# Fitting a minibinder to a phosphoribosyltransferase domain-containing protein

The binder covers a patch of loops and helix on its target, a phosphoribosyltransferase domain-containing protein. One loop presents a tryptophan, and nearby a helix with acidic and nonpolar side chains leads into a turn containing glycine and proline.

Target sequence: MERAFTDRAEAGRALASLLGAYAHRSDVVVLALPRGGVPVGFEVARMLGAPLDVLVVRKLGVPWQPELAMGAIASGGALYIDDELVREIGLPQAAFDRVLASERAELERREQSYHAQHRAPVEIERRIAIVVDDGVATGASMKAAVRALRTRQPAKIVAALPVAPPGAAKTLEEDVDEFVCALTPANFHAVGQFYADFSETTDDDVRALLAQAGPRGTI

Starting binder, 63 residues: SENLRRFVVFFYKYLRGALARGELSADDFVADAMRIAREIGLSDATEDIIRDIYDEMKEIYEQ

Computed backbone of the complex, before any changes:
Amino acid sequence: MERAFTDRAEAGRALASLLGAYAHRSDVVVLALPRGGVPVGFEVARMLGAPLDVLVVRKLGVPWQPELAMGAIASGGALYIDDELVREIGLPQAAFDRVLASERAELERREQSYHAQHRAPVEIERRIAIVVDDGVATGASMKAAVRALRTRQPAKIVAALPVAPPGAAKTLEEDVDEFVCALTPANFHAVGQFYADFSETTDDDVRALLAQAGPRGTI
Amino acid sequence: SENLRRFVVFFYKYLRGALARGELSADDFVADAMRIAREIGLSDATEDIIRDIYDEMKEIYEQ
Repeated sequence: MERAFTDRAEAGRALASLLGAYAHRSDVVVLALPRGGVPVGFEVARMLGAPLDVLVVRKLGVPWQPELAMGAIASGGALYIDDELVREIGLPQAAFDRVLASERAELERREQSYHAQHRAPVEIERRIAIVVDDGVATGASMKAAVRALRTRQPAKIVAALPVAPPGAAKTLEEDVDEFVCALTPANFHAVGQFYADFSETTDDDVRALLAQAGPRGTI
Repeated sequence: SENLRRFVVFFYKYLRGALARGELSADDFVADAMRIAREIGLSDATEDIIRDIYDEMKEIYEQ
């Protein structure tokens, strides 16, 4: 029997129990991939005594084939570029700039939708960044997030997931310093399969959880 | 996938070379791309998809 979570909050508490080495440290931050990662990250941050923030990520898709990423951007001006791919395709600078500008505008819109007024962003530089989601299937979104996050110079990146397929650790091994996962079921078809309640996390849910974390993301 | 990355890189290199030589038609591009897609086992390629690729790439490289 695959162990199931009642909901994302329970999954977050289960995940936090594996992160005890990071509990009650002043150099740890929890970064949740919106939207479904936020309820998970809230419980992790609460149990570790660490600040919580969202990490909004946008992939920079190759024109006409956006499923192939040539880079990623994330909160705080992070910009990762797959220099080898960009060089190999020889994309004109104007075309790259158009993709970047479009994705930056969308990233800013999403960040503004999540943050209450006067909320200071959590500091990432030289911190241990624990990046959470409600699970991964292919790992593509997590990979984009951690590659962009690396450009903000955290001391360490930990990918932490309640559920992932076998081999997710291998997929991310070149991008993260540590991979923590509560459940790695052999018969993995979708993240929601392992949740009794996997209803949509809304923008209002995200805003409410961030507001509970307070002005500096502490709970 | 690895095949998608290889396919995309091939098409950009091909288009860039053809634009540099001033020798580019949609029909010739589609025919070559379909032949190569079959040779490398990229079974999801269709002429319609490849024509869309050609049109977008031509627009990019002509700006």

The binder's helix 1 spans the target's W64 loop and the helix bearing L85, E88 and I89. Its helix 3 meets target W64 and the turn at G90 and P92. All structures and binding outcomes here come from computation, and none from measurement. Each step mutates the current lead, the best design so far, which is initially the starting binder.

## The W64 loop and its surroundings

Problem: What does L4Q+K13M do in helix 1?

Solution: The pair is expected to hurt and is dropped. Binder L4 originally rests against target Q65, while binder K13 only grazes target E88. The mutant cannot be placed reliably on the target, and neither mutation can be singled out.

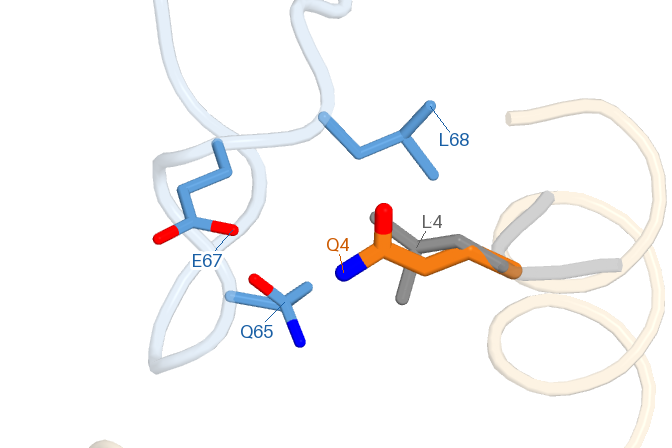
L4Q near target Q65, E67 and L68, with the old side chain gray, the new one orange and target residues blue. Here and below, any dashes link polar atoms that lie close in one sampled model; a bond that most other predictions lack is treated as absent in the text.

Problem: How does E56W+Y61Q fare in helix 3?

Solution: It is predicted to destabilize the complex. In the current lead, binder E56 hydrogen-bonds to the backbone of target W64, and binder Y61 to that of target I89 and G90. Added bulk or lost bonds could be responsible, but no dependable pose shows which.

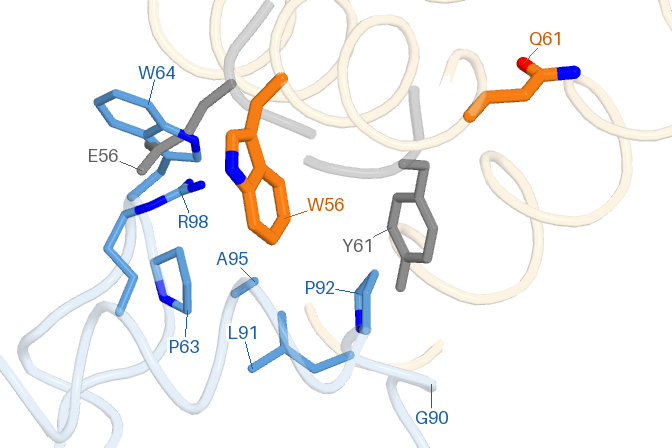
E56W+Y61Q beside target P63, W64, G90 and P92.

Problem: What follows from Y12K in helix 1?

Solution: This step is expected to hurt. Binder Y12 nestles among target V62, W64, I89 and L91 and hydrogen-bonds to the P63 backbone. A charged lysine probably suits this nonpolar site poorly, though its placement is uncertain.

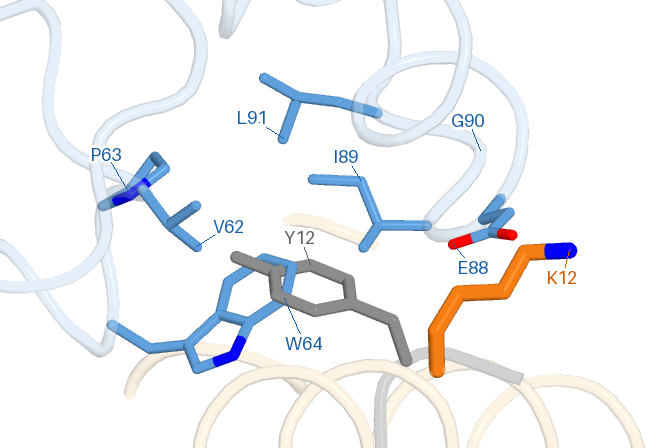
Y12K among target V62, P63, W64, I89 and L91.

## The rim around target E88, P92 and R98

Problem: Does I60L, late in helix 3, make a difference?

Solution: Little change is predicted, so the current lead stays. Binder I60 touches target P63, P92 and A95, whereas leucine keeps only A95. The exact shape of this nonpolar side chain appears to matter little.

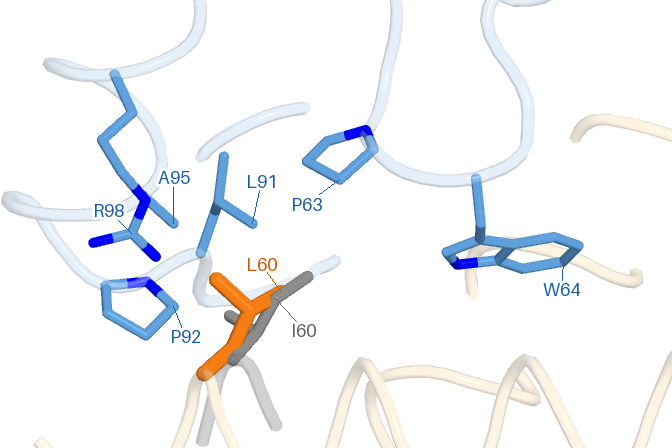
I60L near target P63, P92 and A95.

Problem: What is the effect of K13V in helix 1?

Solution: Valine is predicted to destabilize the complex. Binder K13 hardly reaches target E88, so contacts explain little, and the mutant has no trustworthy pose. Valine branches close to the backbone, which may unsettle the helix.

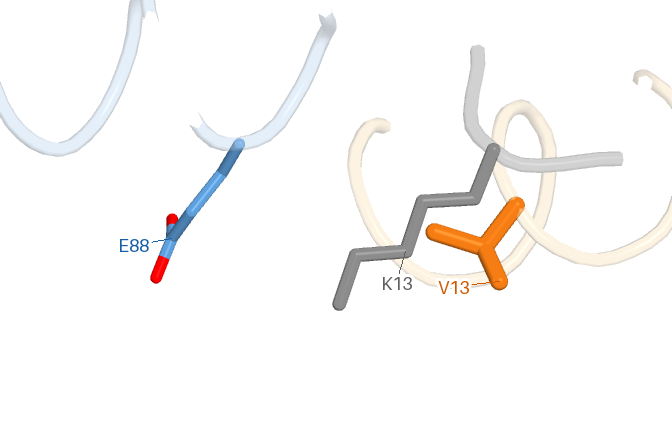
K13V beside target E88.

Problem: What about Q63S, at the binder's tail?

Solution: It is expected to be neutral and is not kept. Serine gives up the glutamine's hydrogen bond to target R98, while binder L4 gains contact with target E67. A bond from a flexible chain end may be worth little.

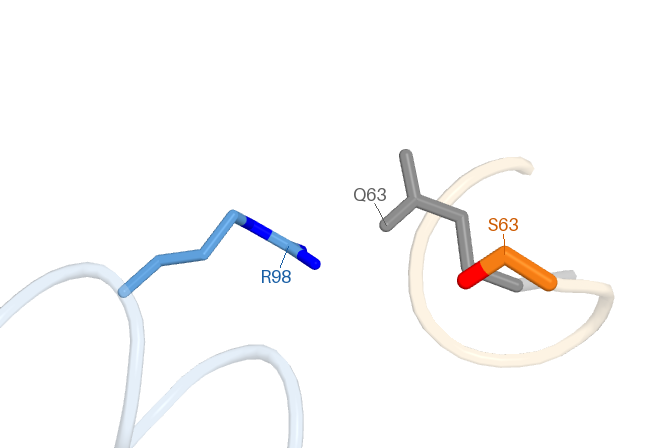
Q63S beside target R98.

Problem: How does helix 3 respond to I60V+Y61Q?

Solution: Predicted binding stays about level, and the current lead remains. Binder V60 retains only target P92, and Q61 loses the tyrosine's packing and backbone bonds. The binder shifts, bringing its L4 against target E67 and L68 and its A45 against target W64, which may compensate.

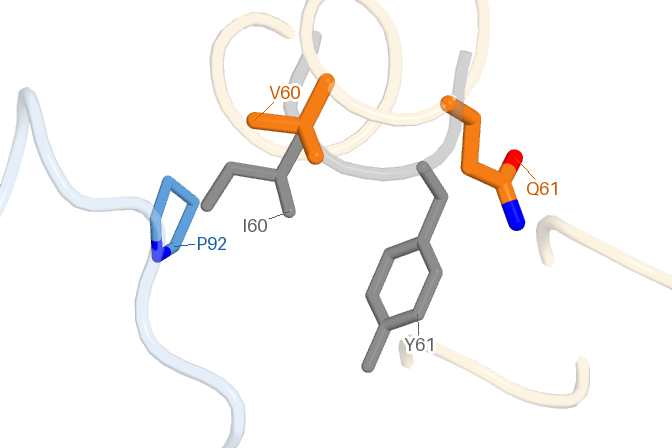
I60V+Y61Q near target P92, with the old binder laid onto the new pose.

Problem: What happens with K13A in helix 1?

Solution: Alanine is expected neither to help nor to hurt, so lysine stays. The faint contact with target E88 disappears, and binder L4 picks up target L68. Alanine favors helices, suggesting that valine's earlier cost comes from shape more than lost charge.

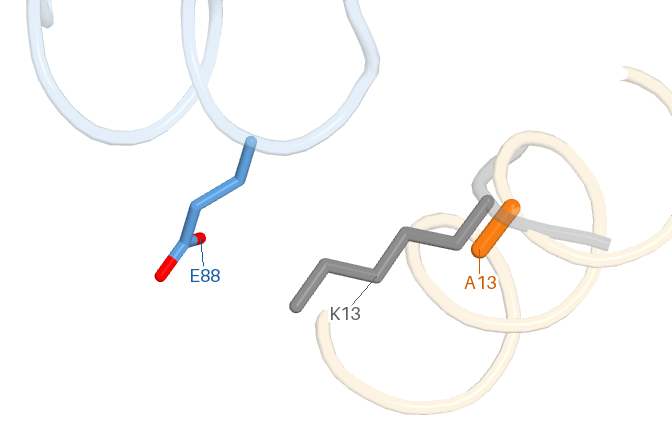
K13A beside target E88.

## The helix faces over target W64 and L85

Problem: What does E56G do in helix 3?

Solution: No real change in stability is predicted, and glycine is not adopted. It loses the hydrogen bond to target W64 and most of that packing, and binder Y12 leaves target V62. New contacts from binder L4 to target E67 and L68 may offset this.

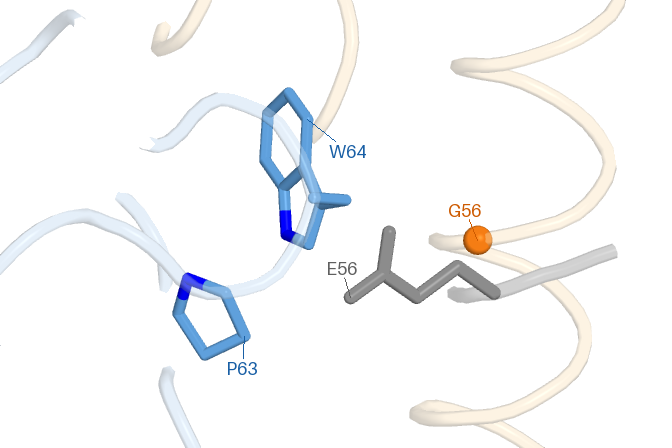
E56G near target P63 and W64.

Problem: How does R5W+I53V, spanning helices 1 and 3, turn out?

Solution: The combination is expected to hurt. Binder R5 forms salt bridges with target D82 and E88 and lies against L85, while binder I53 touches target W64. Tryptophan cannot pair with those charges, a plausible cause, but the mutations come together and yield no reliable pose.

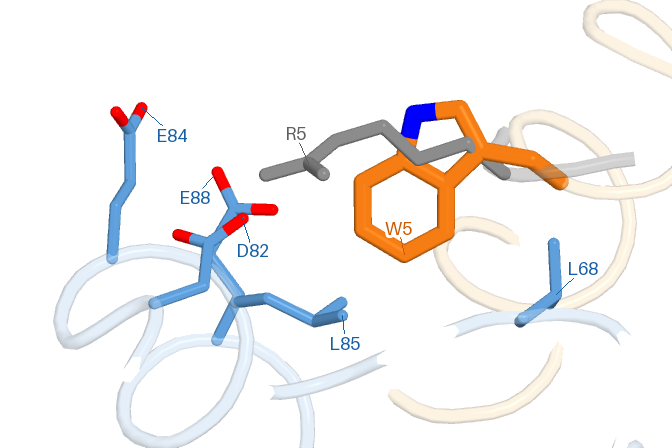
R5W near target D82, L85 and E88.

Problem: What comes of I53G+Y61F in helix 3?

Solution: This pair is predicted to stabilize the complex greatly and becomes the current lead. Unlike isoleucine, G53 scarcely meets target W64, but the backbone of binder I49 now hydrogen-bonds to that tryptophan. Binder F61 loses the tyrosine's bonds to target I89 and G90 and lies against G90 and P92. Removing a side chain may let W64 settle closer to the helix, although neither mutation is tested alone.

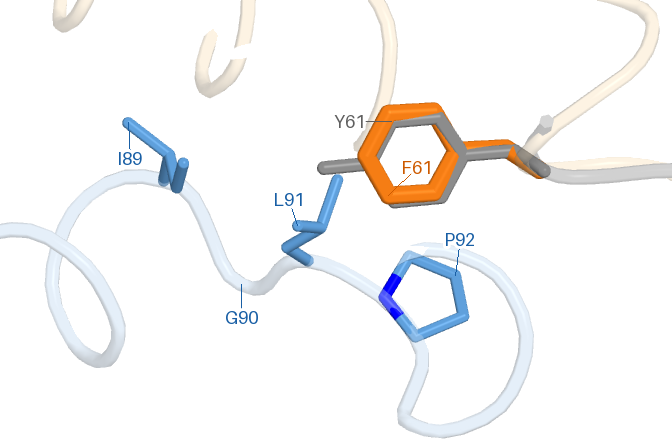
Y61F beside target I89, G90, L91 and P92.

Problem: With G53 and F61 in place, what does D52E+D55F do in helix 3?

Solution: The expected effect is negligible, and the pair is left behind. Binder D52 only brushes target W64, and D55, E52 and F55 make no lasting contact, so these positions probably face solvent. Binder E56 also loses its bond to the target W64 backbone.

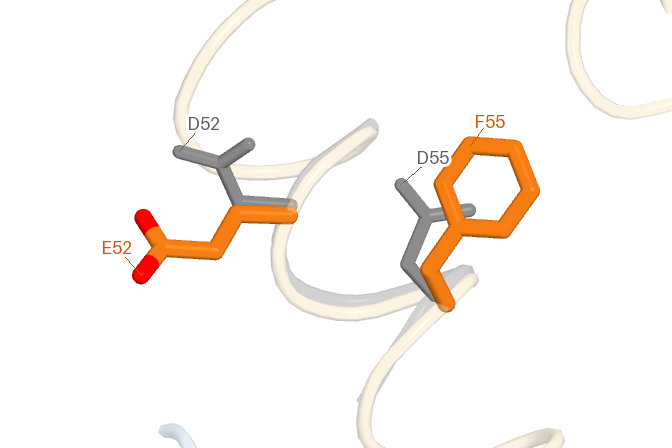
D52E+D55F, with no target residue close enough to be drawn.

## The edges at target E67 and G90

Problem: What does an acidic side chain, L4E, do early in helix 1?

Solution: It is predicted to destabilize the complex. Binder L4 sits against target E67 and L68 in the current lead, whereas glutamate finds no steady partner. Repulsion from E67 is a likely contributor.

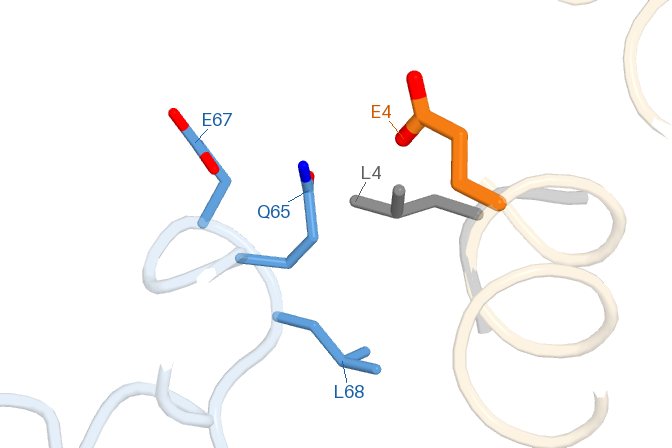
L4E near target Q65, E67 and L68.

Problem: And the opposite charge, L4K?

Solution: Lysine is expected to make little difference, so leucine stays. It trades packing against target E67 and L68 for a hydrogen bond to Q65. This suggests that the position tolerates polarity and that glutamate's difficulty is its negative charge.

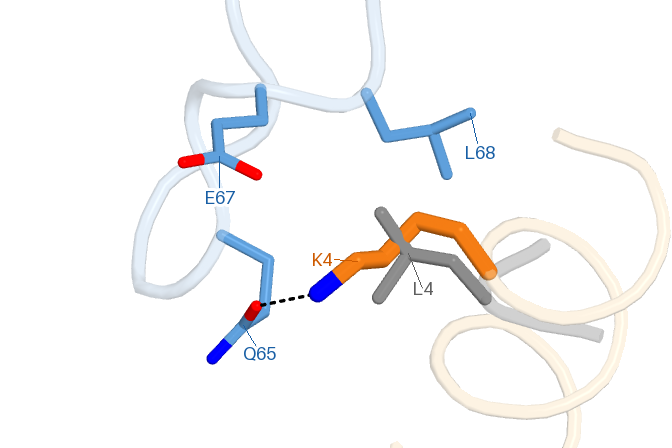
L4K near target Q65, E67 and L68.

Problem: Where does F61E, at the end of helix 3, take the design?

Solution: Predicted stability is about the same, and F61 is retained. Glutamate abandons the ring's contacts with target G90 and P92, and the binder adopts a different pose. The contacts do not explain the even result.

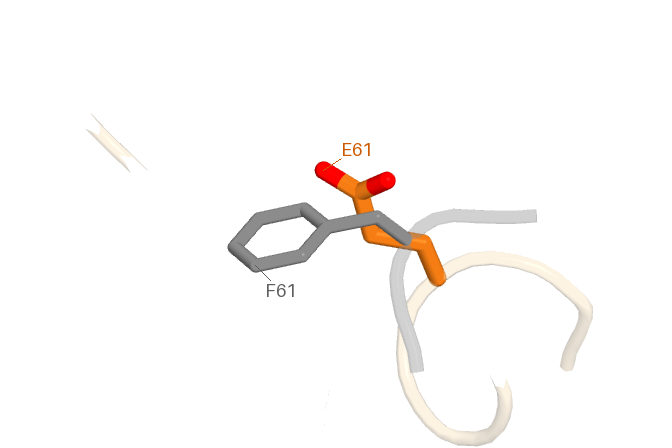
F61E, with the old binder laid onto the new pose and no target residue close enough to be drawn.

## Side chains around target V62, P63 and W64

Problem: What is the result of G53W in helix 3?

Solution: This mutation is expected to hurt badly. Binder G53 sits at the fringe of target W64, and the mutant has no credible pose. A large ring probably fills space that the target's own tryptophan needs.

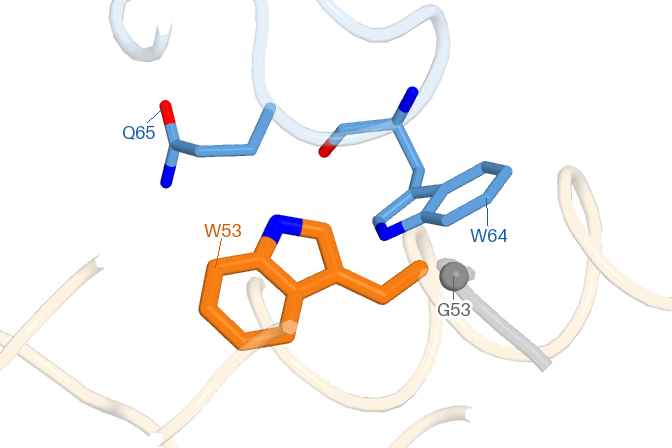
G53W beside target W64 and Q65.

Problem: How does F11L play out in helix 1?

Solution: Leucine is expected to help and joins the current lead. Both side chains contact target W64, while binder F7 ceases to. The smaller residue may fit the tryptophan more comfortably, but the contacts alone do not account for the gain.

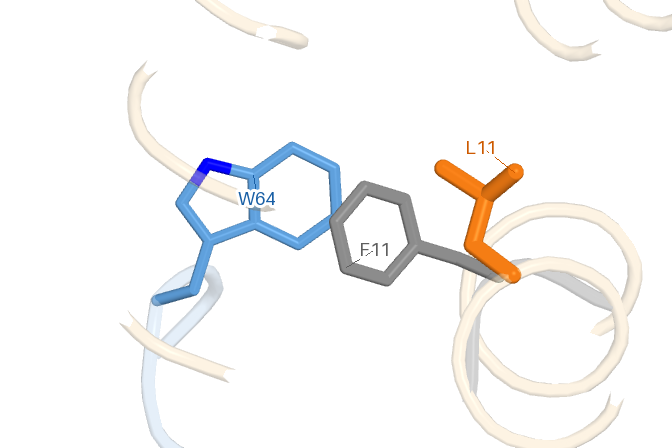
F11L beside target W64.

Problem: What if Y12F+F61Y removes a hydroxyl from helix 1 and adds one to helix 3?

Solution: The exchange is predicted to destabilize the complex and is dropped. Binder F12 still touches target V62 and I89 but loses the bond to the P63 backbone. Binder Y61 keeps target P92 and trades G90 packing for a bond to the I89 backbone. Either mutation could carry the cost.

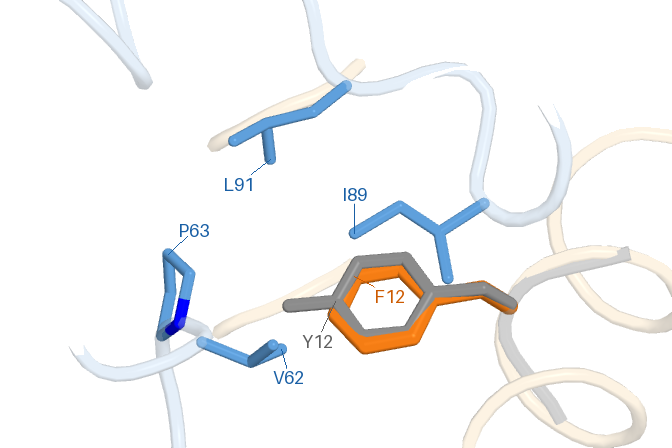
Y12F among target V62, P63, I89 and L91.

## The whole interface

The best design carries F11L+I53G+Y61F and is predicted to form a far more stable complex than the starting binder, with a confidently modelled interface.

Final sequence: SENLRRFVVFLYKYLRGALARGELSADDFVADAMRIAREIGLSDATEDIIRDGYDEMKEIFEQ

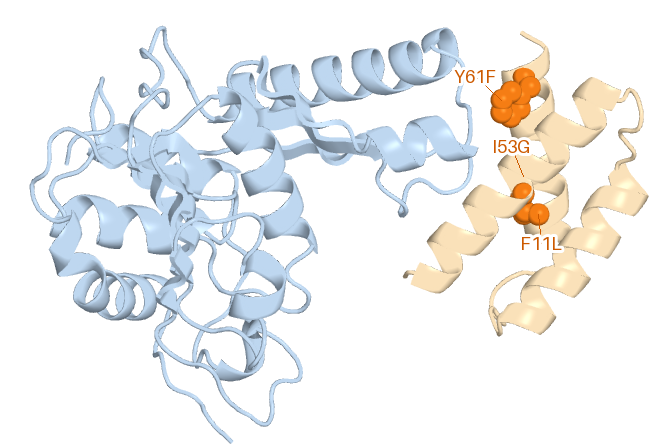
The final complex, with the target pale blue, the binder pale orange and side chains that differ from the start as orange spheres.

The predictions favor a binder that surrounds target W64 without crowding it. Binder L11, I49, E56 and M57 supply the packing, the I49 backbone adds a hydrogen bond, and G53 appears to leave room. On helix 1, they favor tyrosine at 12, with its ring against target V62 and I89 and a bond to the P63 backbone. The modelled interface also uses binder R5 to pair with target D82, binder R16 to bond to the backbone of target E88 and I89, and small nonpolar side chains at binder positions 8 and 9.

Binder I60 and F61 cover the target's P92 turn, though these positions, like 56 and 63, tolerate some substitution. In the binder, the predictions argue against glutamate at 4, lysine at 12, valine at 13 and, most strongly, tryptophan at 53.